# A helical minibinder against an archaeal Zn-dependent hydrolase

The starting design is a 93-residue minibinder that rests its second, third and fourth helices against a surface made mostly of loops on a Zn-dependent hydrolase from Archaea.

Starting binder: MSELEKQIEEIKAQLFEFAKKKAKDEDQEEVIVGVAMHIIEFAQGDDRVGGLMYISALPTEEYKEFSGVDFTEEDVEELKELFLKLYELYKKL

Target, possibly one domain of the enzyme: MYIRWHGLSCFEFYDGRTRVVTDPHDGKSIGLYTPNVYADVVLSTHNSFARNCFRIVKGTHRDFLEYAGDGSVGDFSFLGLQSGSLHGSDGNQGANSIYSFSMDGIRVAFTGSLGGIPDDFAVECLRDSDILFVPVGAYSTISIDGVNEFIDMVRPKVVVPTDFKIGGVTLPLAPIQEFMEGKDPDSFVHVGNEVEFYSEDIADYEGIWLFD

Predicted starting complex, target first:
Amino acid sequence: MYIRWHGLSCFEFYDGRTRVVTDPHDGKSIGLYTPNVYADVVLSTHNSFARNCFRIVKGTHRDFLEYAGDGSVGDFSFLGLQSGSLHGSDGNQGANSIYSFSMDGIRVAFTGSLGGIPDDFAVECLRDSDILFVPVGAYSTISIDGVNEFIDMVRPKVVVPTDFKIGGVTLPLAPIQEFMEGKDPDSFVHVGNEVEFYSEDIADYEGIWLFD
Amino acid sequence: MSELEKQIEEIKAQLFEFAKKKAKDEDQEEVIVGVAMHIIEFAQGDDRVGGLMYISALPTEEYKEFSGVDFTEEDVEELKELFLKLYELYKKL
């Protein structure tokens, strides 16, 4: 399974058959380059302009915004789990969908604009996911302490921080160092902007994998 | 409620009108419409400080390199005024 990061929570997942893009942004309105990406499926976790820019995604794609329940496009299937978002500062501005899917036998939990620890049903669905994507920008999303508690509940092999401050990003996001503070330095794996996960190696994957 | 919502929509329309007047071409208009959308979201989200910080970053050289838009101090003053009006209206909902 191939994964590429386009900034914030915009990720590209590809297994040789289906290309999935999450949370597309326009880039330029927030101090990033516009993602140059094709998709068959676009999964948007939250209806915000930093996550719902379907128009920039190339190709013929099926779009899902804050989707709940079972979904499928061809051979690709996923589960949308409803949660809250802290969009802005009011704590209850809107919905967020957590997306759970398997690709190449690897279970992914993609939380997007997660506002807090989700309900017991959602945690049960996500428990023992191989890879957990969590927002660590602490702006309109769960606090870093809340993220740490949620990671302990899900018990993933790999954690991927999302939505942290990079470069010229104009959103008031925390830098990755706030999430890294107090953690074991040996748990960090620096992967650049892309990585490939192999199902035969899944038992050996561990730690916090940092995209840049 | 409908009076308040009407006032909110009127300020939103002024933000989109700013985008049309400021943009030199269609590509710039798309970027500035995106800026207007973020300003609205900061106001809806009750984030006065975040909204003002976002607008203050627009004229920086770092942001200009990505956006291709040359925001002036006058542009920033206009956007902050519209943001603060919109912020106060959303607080009353």

On binder helix 2, E30 forms a salt bridge with target R55, V31 lies against K28, and M37, H38 and E41 gather around target F49. Binder F42 and the loop residue D47 both reach target Y139. From helix 3, Y54 and A57 meet target T170, while Y63 and F66 on helix 4 cover the target loop from K28 to Y33.

Nothing here is measured: every structure and every effect on binding is a computed prediction.

## The end of helix 2 and its neighbors

Round 1 makes the substitution D47E in the binder loop, where the aspartate touches target Y139 and hydrogen-bonds to it. True or false: with D47E, the binder is predicted to bind less well than the starting design.

True, and by a wide margin. The variant has no reliable modelled position on the target. Since the charge is unchanged, the extra methylene is the likely problem, perhaps pushing the carboxylate somewhere it fits poorly. D47 stays.

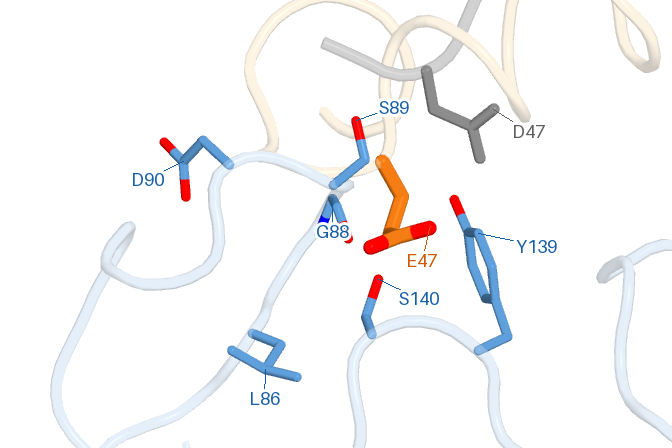
D47E overlaid on the earlier pose, with the old side chain gray, the new one orange, and target residues including D90, Y139 and S140 blue. The close-ups each come from a single predicted structure, whose polar contacts are dashed; a bond that most other predictions lack is treated as absent in the text.

Round 2 tries F42D+Y54F. Binder F42 lies against target Y139, L171 and P172, while binder Y54 touches T170 and hydrogen-bonds to the backbone of S29. Is predicted binding impaired by the pair?

Yes, severely, and both substitutions are dropped. No dependable bound arrangement emerges. A charge beside nonpolar L171 and P172 is plausibly costly, but the tyrosine hydroxyl disappears at the same time, so this round cannot divide the blame.

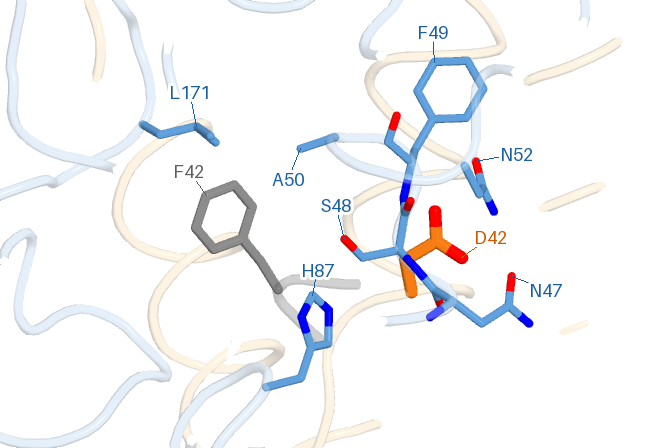
F42D overlaid on the earlier pose, near target S48, F49, H87 and L171.

Round 3 changes the same binder phenylalanine alone, replacing the ring that meets target Y139, L171 and P172. What does F42V do to the modelled strength of the complex?

It weakens it greatly, and the starting design remains the best design so far. The binder's placement is again uncertain. Valine is nonpolar but short, which suggests that this position needs reach as well as hydrophobicity.

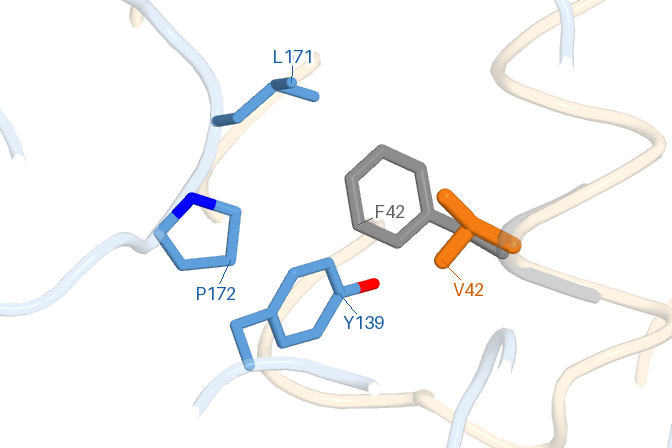
F42V overlaid on the earlier pose, with target Y139, L171 and P172.

## Across helices 2, 3 and 4

Round 4 combines E30D+Y63E. Binder E30 pairs with target R55. Binder Y63 hydrogen-bonds to the backbone of target K28 and S29 and nestles against S29, I30, G31 and T170. Is the pair expected to weaken or strengthen the binder's grip?

It is expected to weaken it sharply, and is set aside. The modelled complex is too uncertain to show new contacts. A shorter acid may struggle to reach R55, and glutamate offers neither tyrosine's ring nor its hydrogen-bond donor. Either loss could be responsible.

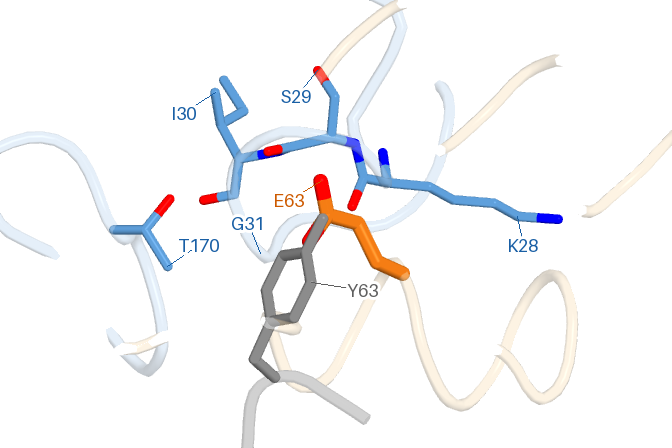
Y63E overlaid on the earlier pose, with target K28 to G31 and T170.

Round 5 puts Y54W on binder helix 3, where tyrosine touches target T170 and bonds to the S29 backbone. Is this version predicted to be a better binder than the best design so far?

No, a much poorer one, so Y54 stays. The variant finds no convincing seat on the target, possibly because the larger indole ring cannot fit between the loops carrying S29 and T170.

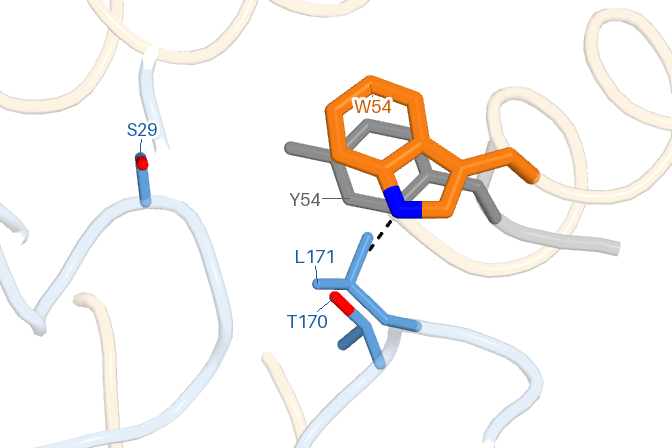
Y54W with target S29, T170 and L171.

Round 6 makes E41L on binder helix 2. The glutamate rests against target S48 and F49 and hydrogen-bonds to the F49 backbone. True or false: with E41L, modelled binding falls below that of the best design so far.

True, it falls far below, and the substitution is discarded. L41 only grazes target F49, D90 and G91. Leucine's side chain cannot form a hydrogen bond, so the likely cost is leaving the target backbone without its polar partner.

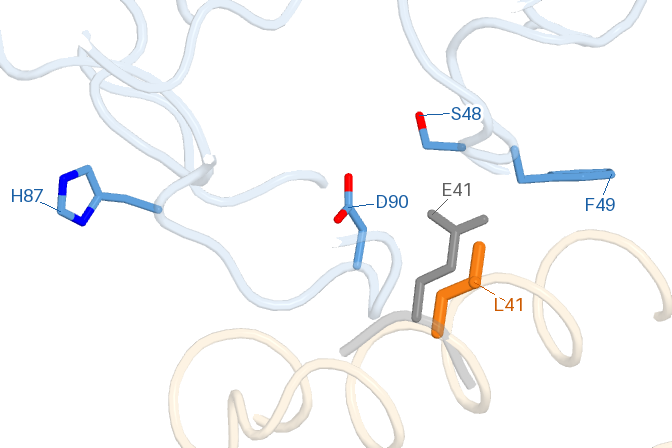
E41L with target S48, F49, H87 and D90.

Round 7 makes F66I on binder helix 4, where the phenylalanine covers target G31, L32 and Y33. Does F66I impair predicted binding?

Not at all: it greatly enhances it, and this variant becomes the best design so far. I66 covers the same target residues, and elsewhere binder M53 now meets target P172. The smaller, branched side chain may let the helices settle more snugly, although the contacts at position 66 alone do not explain the gain.

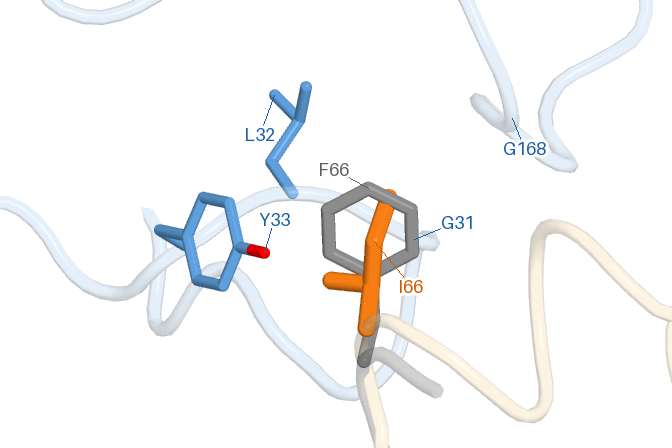
F66I with target G31, L32, Y33 and G168.

## Facing target S29, L171 and G91

Round 8 adds H38I+F42V to the design carrying F66I. Binder H38 hydrogen-bonds to target S29 and sits among I30, F49 and A50, while binder F42 now leans on L171. What does the pair do to the computed strength of the complex?

It weakens it drastically, and neither substitution is kept. No trustworthy docked structure results. F42V was already damaging alone in the starting design and may account for this too, so the cost of losing the histidine remains unknown.

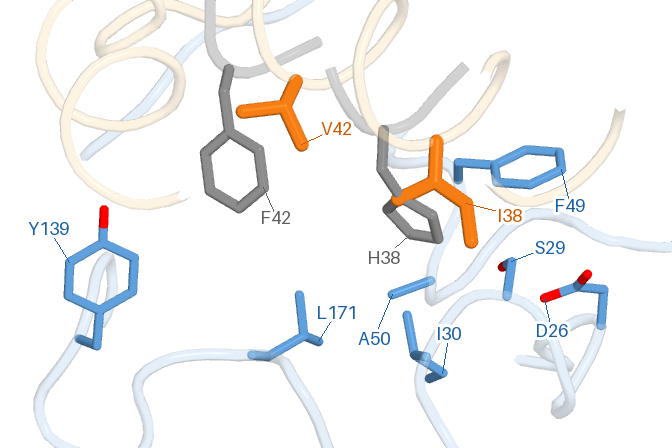
H38I+F42V overlaid on the earlier pose, near target S29, I30, F49, A50 and L171.

Round 9 tries Q44N+Y54L. Binder Q44, on helix 2, just brushes target G91. Binder Y54 bonds to the S29 backbone and touches both T170 and L171 in this design. Does the pair loosen or tighten the predicted grip?

Neither: it is essentially unchanged, and the pair is not carried forward. N44 makes a backbone hydrogen bond with target Q93, L54 keeps only the T170 contact, and binder Y63 picks up contact with target I30. Gains may offset losses, or both substitutions may simply be mild.

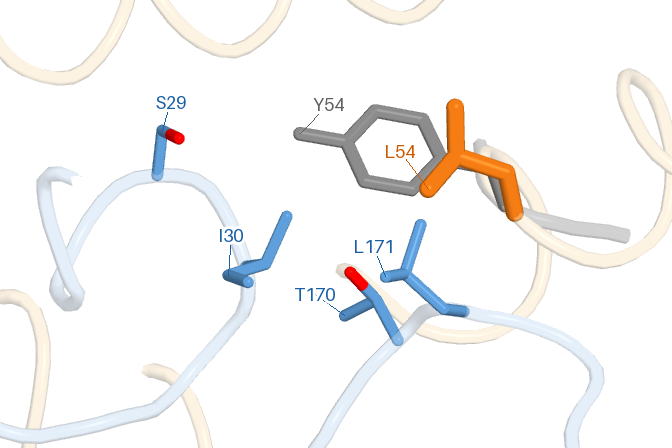
Y54L with target S29, I30, T170 and L171.

Round 10 makes F42S, exchanging the binder ring that rests on target L171 for a small polar group. Would this version be expected to bind better than the best design so far?

No, it is predicted to bind far worse, and F42 stays. Its position on the target cannot be assigned with confidence. Serine, like valine, presumably leaves empty the space that the ring fills.

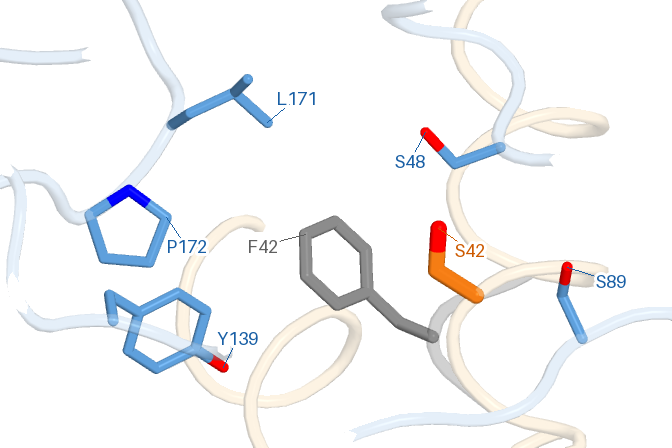
F42S overlaid on the earlier pose, near target Y139, L171 and P172.

Round 11 makes Q44E, at the binder glutamine that skims target G91. True or false: with Q44E, the binder is no longer predicted to hold the target as well as the best design so far.

True, the predicted loss is large, and Q44 is retained. There is no credible complex from which to read contacts. Target D90 lies nearby, so repulsion between acids is a reasonable guess, and it fits the tolerance of neutral asparagine in round 9.

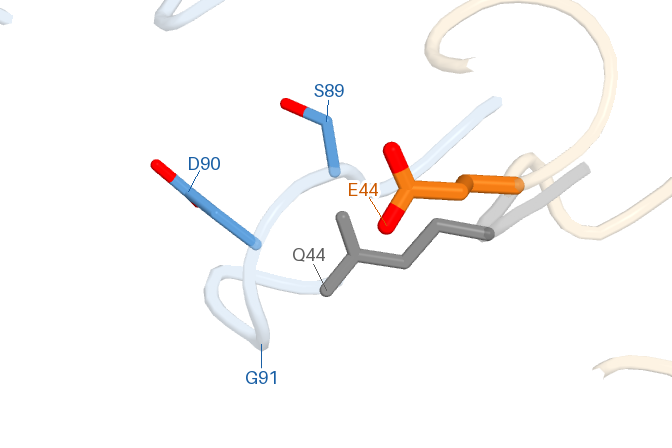
Q44E overlaid on the earlier pose, with target S89, D90 and G91.

## Hydrogen-bonding side chains and the loop after helix 2

Round 12 makes E41N, where the binder glutamate lies along target S48 and F49 and bonds to the F49 backbone. Is modelled binding impaired?

No, it is preserved, and the best design so far stays as it is. N41 gives up the packing but keeps the hydrogen bond. Set beside the leucine result, this suggests that the bond matters most and that a neutral amide can supply it.

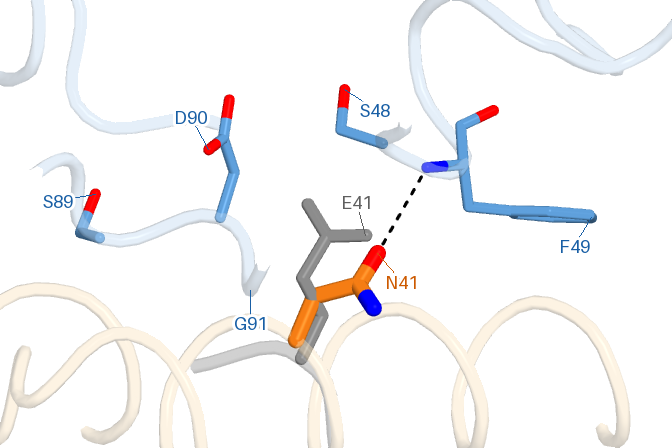
E41N with target S48, F49 and S89 to G91.

Round 13 makes Y54L alone, removing the binder tyrosine that bonds to the target S29 backbone and touches T170 and L171. What happens to the predicted strength of the complex?

Nothing notable, and Y54 remains. L54 touches only T170, so the hydrogen bond appears dispensable in this design. Together with the tryptophan result, this points to a site that accepts moderate hydrophobic bulk but has a size limit.

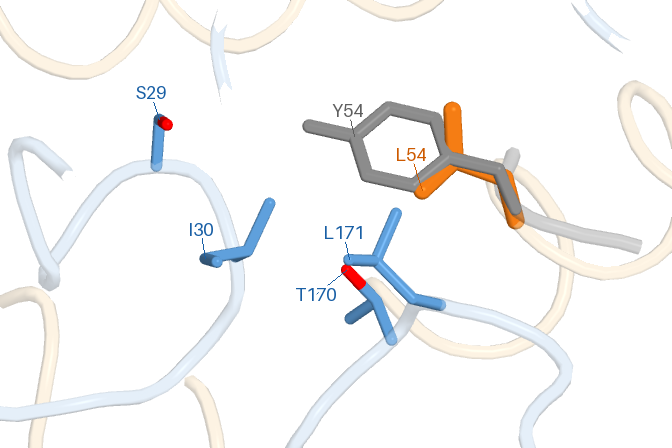
Y54L beside target S29, I30, T170 and L171.

Round 14 makes D47N, neutralizing the binder aspartate that hydrogen-bonds to target Y139. Should we expect a weaker or a stronger grip?

Neither, as the computed grip is about the same, and the substitution is not adopted. N47 makes only glancing contact with Y139. The charge and the bond both seem expendable, which supports length as the trouble with glutamate, although that was tested before F66I.

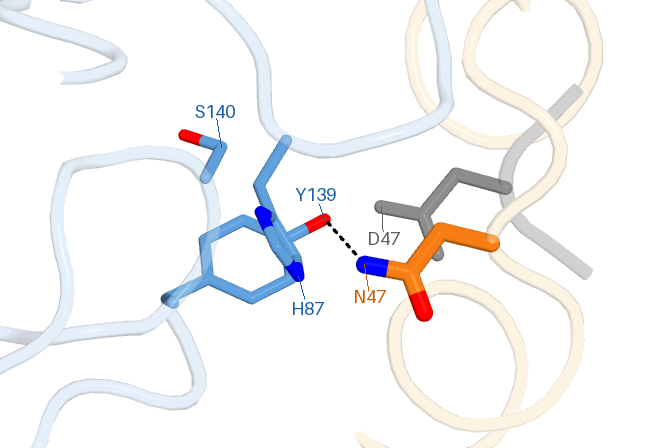
D47N with target H87, Y139 and S140.

Round 15 makes E41D, shortening the binder acid that touches target S48 and F49 and bonds to the F49 backbone. Is the E41D version a better predicted binder than the best design so far?

Yes, and it is carried forward alongside F66I. D41 keeps the hydrogen bond and the S48 contact but no longer packs against F49, and binder Q44 now meets target S89. A shorter side chain may draw the helix closer. Asparagine is similar in length and brought no gain, so the carboxylate probably helps too.

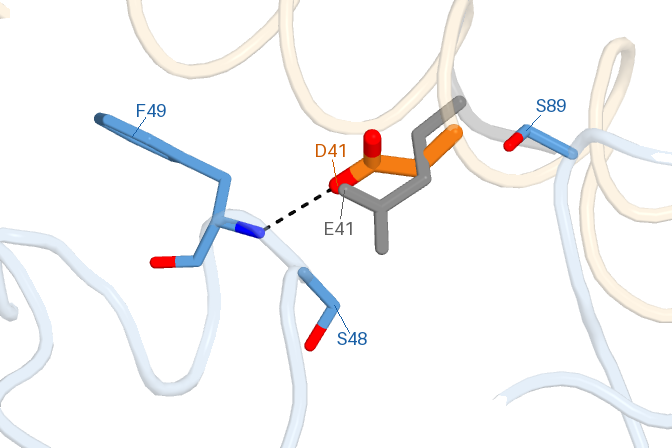
E41D with target S48, F49 and S89.

Round 16 tries I11V+D46G. Binder I11, on helix 1, has no lasting contact with the target, and the binder loop residue D46 lightly touches target H87. True or false: with I11V+D46G, predicted binding is poorer than in the best design so far.

False, it is better, and both substitutions are kept. V11 still makes no consistent contact, and G46 still only brushes H87. Binder Q44 loses target S89, and binder D47 loses both its hydrogen bond and its packing with Y139. These changes do not explain the gain. Glycine may let the loop relax, but neither substitution is tested alone.

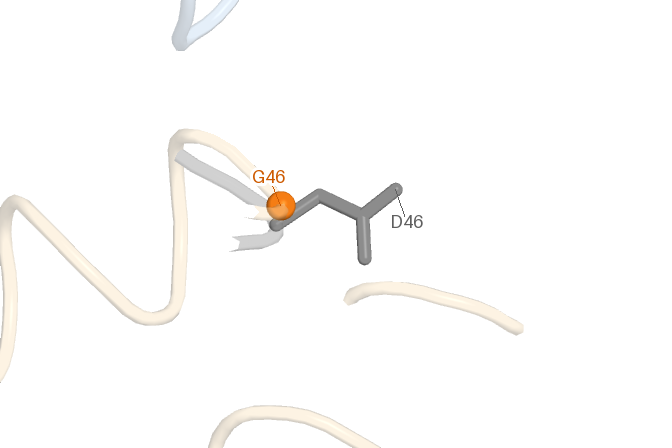
D46G, with no target residue near enough to be drawn.

## The whole interface

The best design overall carries I11V+E41D+D46G+F66I. It is predicted to bind far better than the start, and its interface is modelled with confidence.

Its sequence: MSELEKQIEEVKAQLFEFAKKKAKDEDQEEVIVGVAMHIIDFAQGGDRVGGLMYISALPTEEYKEISGVDFTEEDVEELKELFLKLYELYKKL

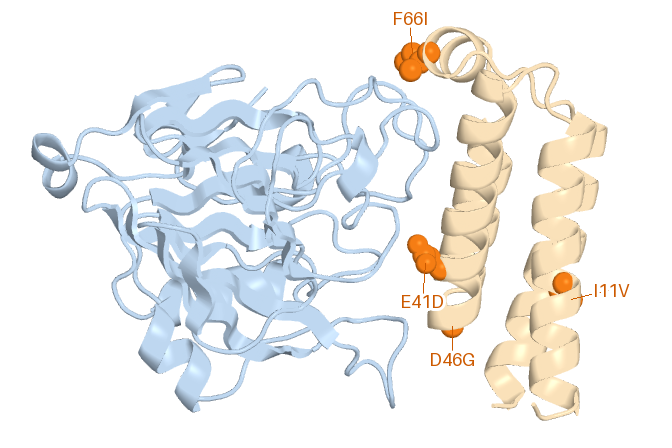
The whole final complex, with the target pale blue, the binder pale orange, and the side chains that differ from the start as orange spheres.

The predictions favor a binder with well-sized hydrophobic side chains against the target's loops. Binder position 42 does best with phenylalanine against target L171 and P172, whereas position 66 does much better with the smaller isoleucine over G31, L32 and Y33. Position 54 accepts tyrosine or leucine against target T170. At position 41, they favor a polar group that bonds to the target F49 backbone, with aspartate the best of those tried.

Binder H38 and Y63 hold the target loop around S29, and binder E30 pairs with R55. They look worth keeping, though each was changed only in a pair. In the final model, binder G45 and D47 also meet target H87, M53 meets P172, and E62 bonds to the G168 backbone.

The predictions disfavor small side chains at binder position 42, tryptophan at 54, leucine at 41, and glutamate at 44 or 47.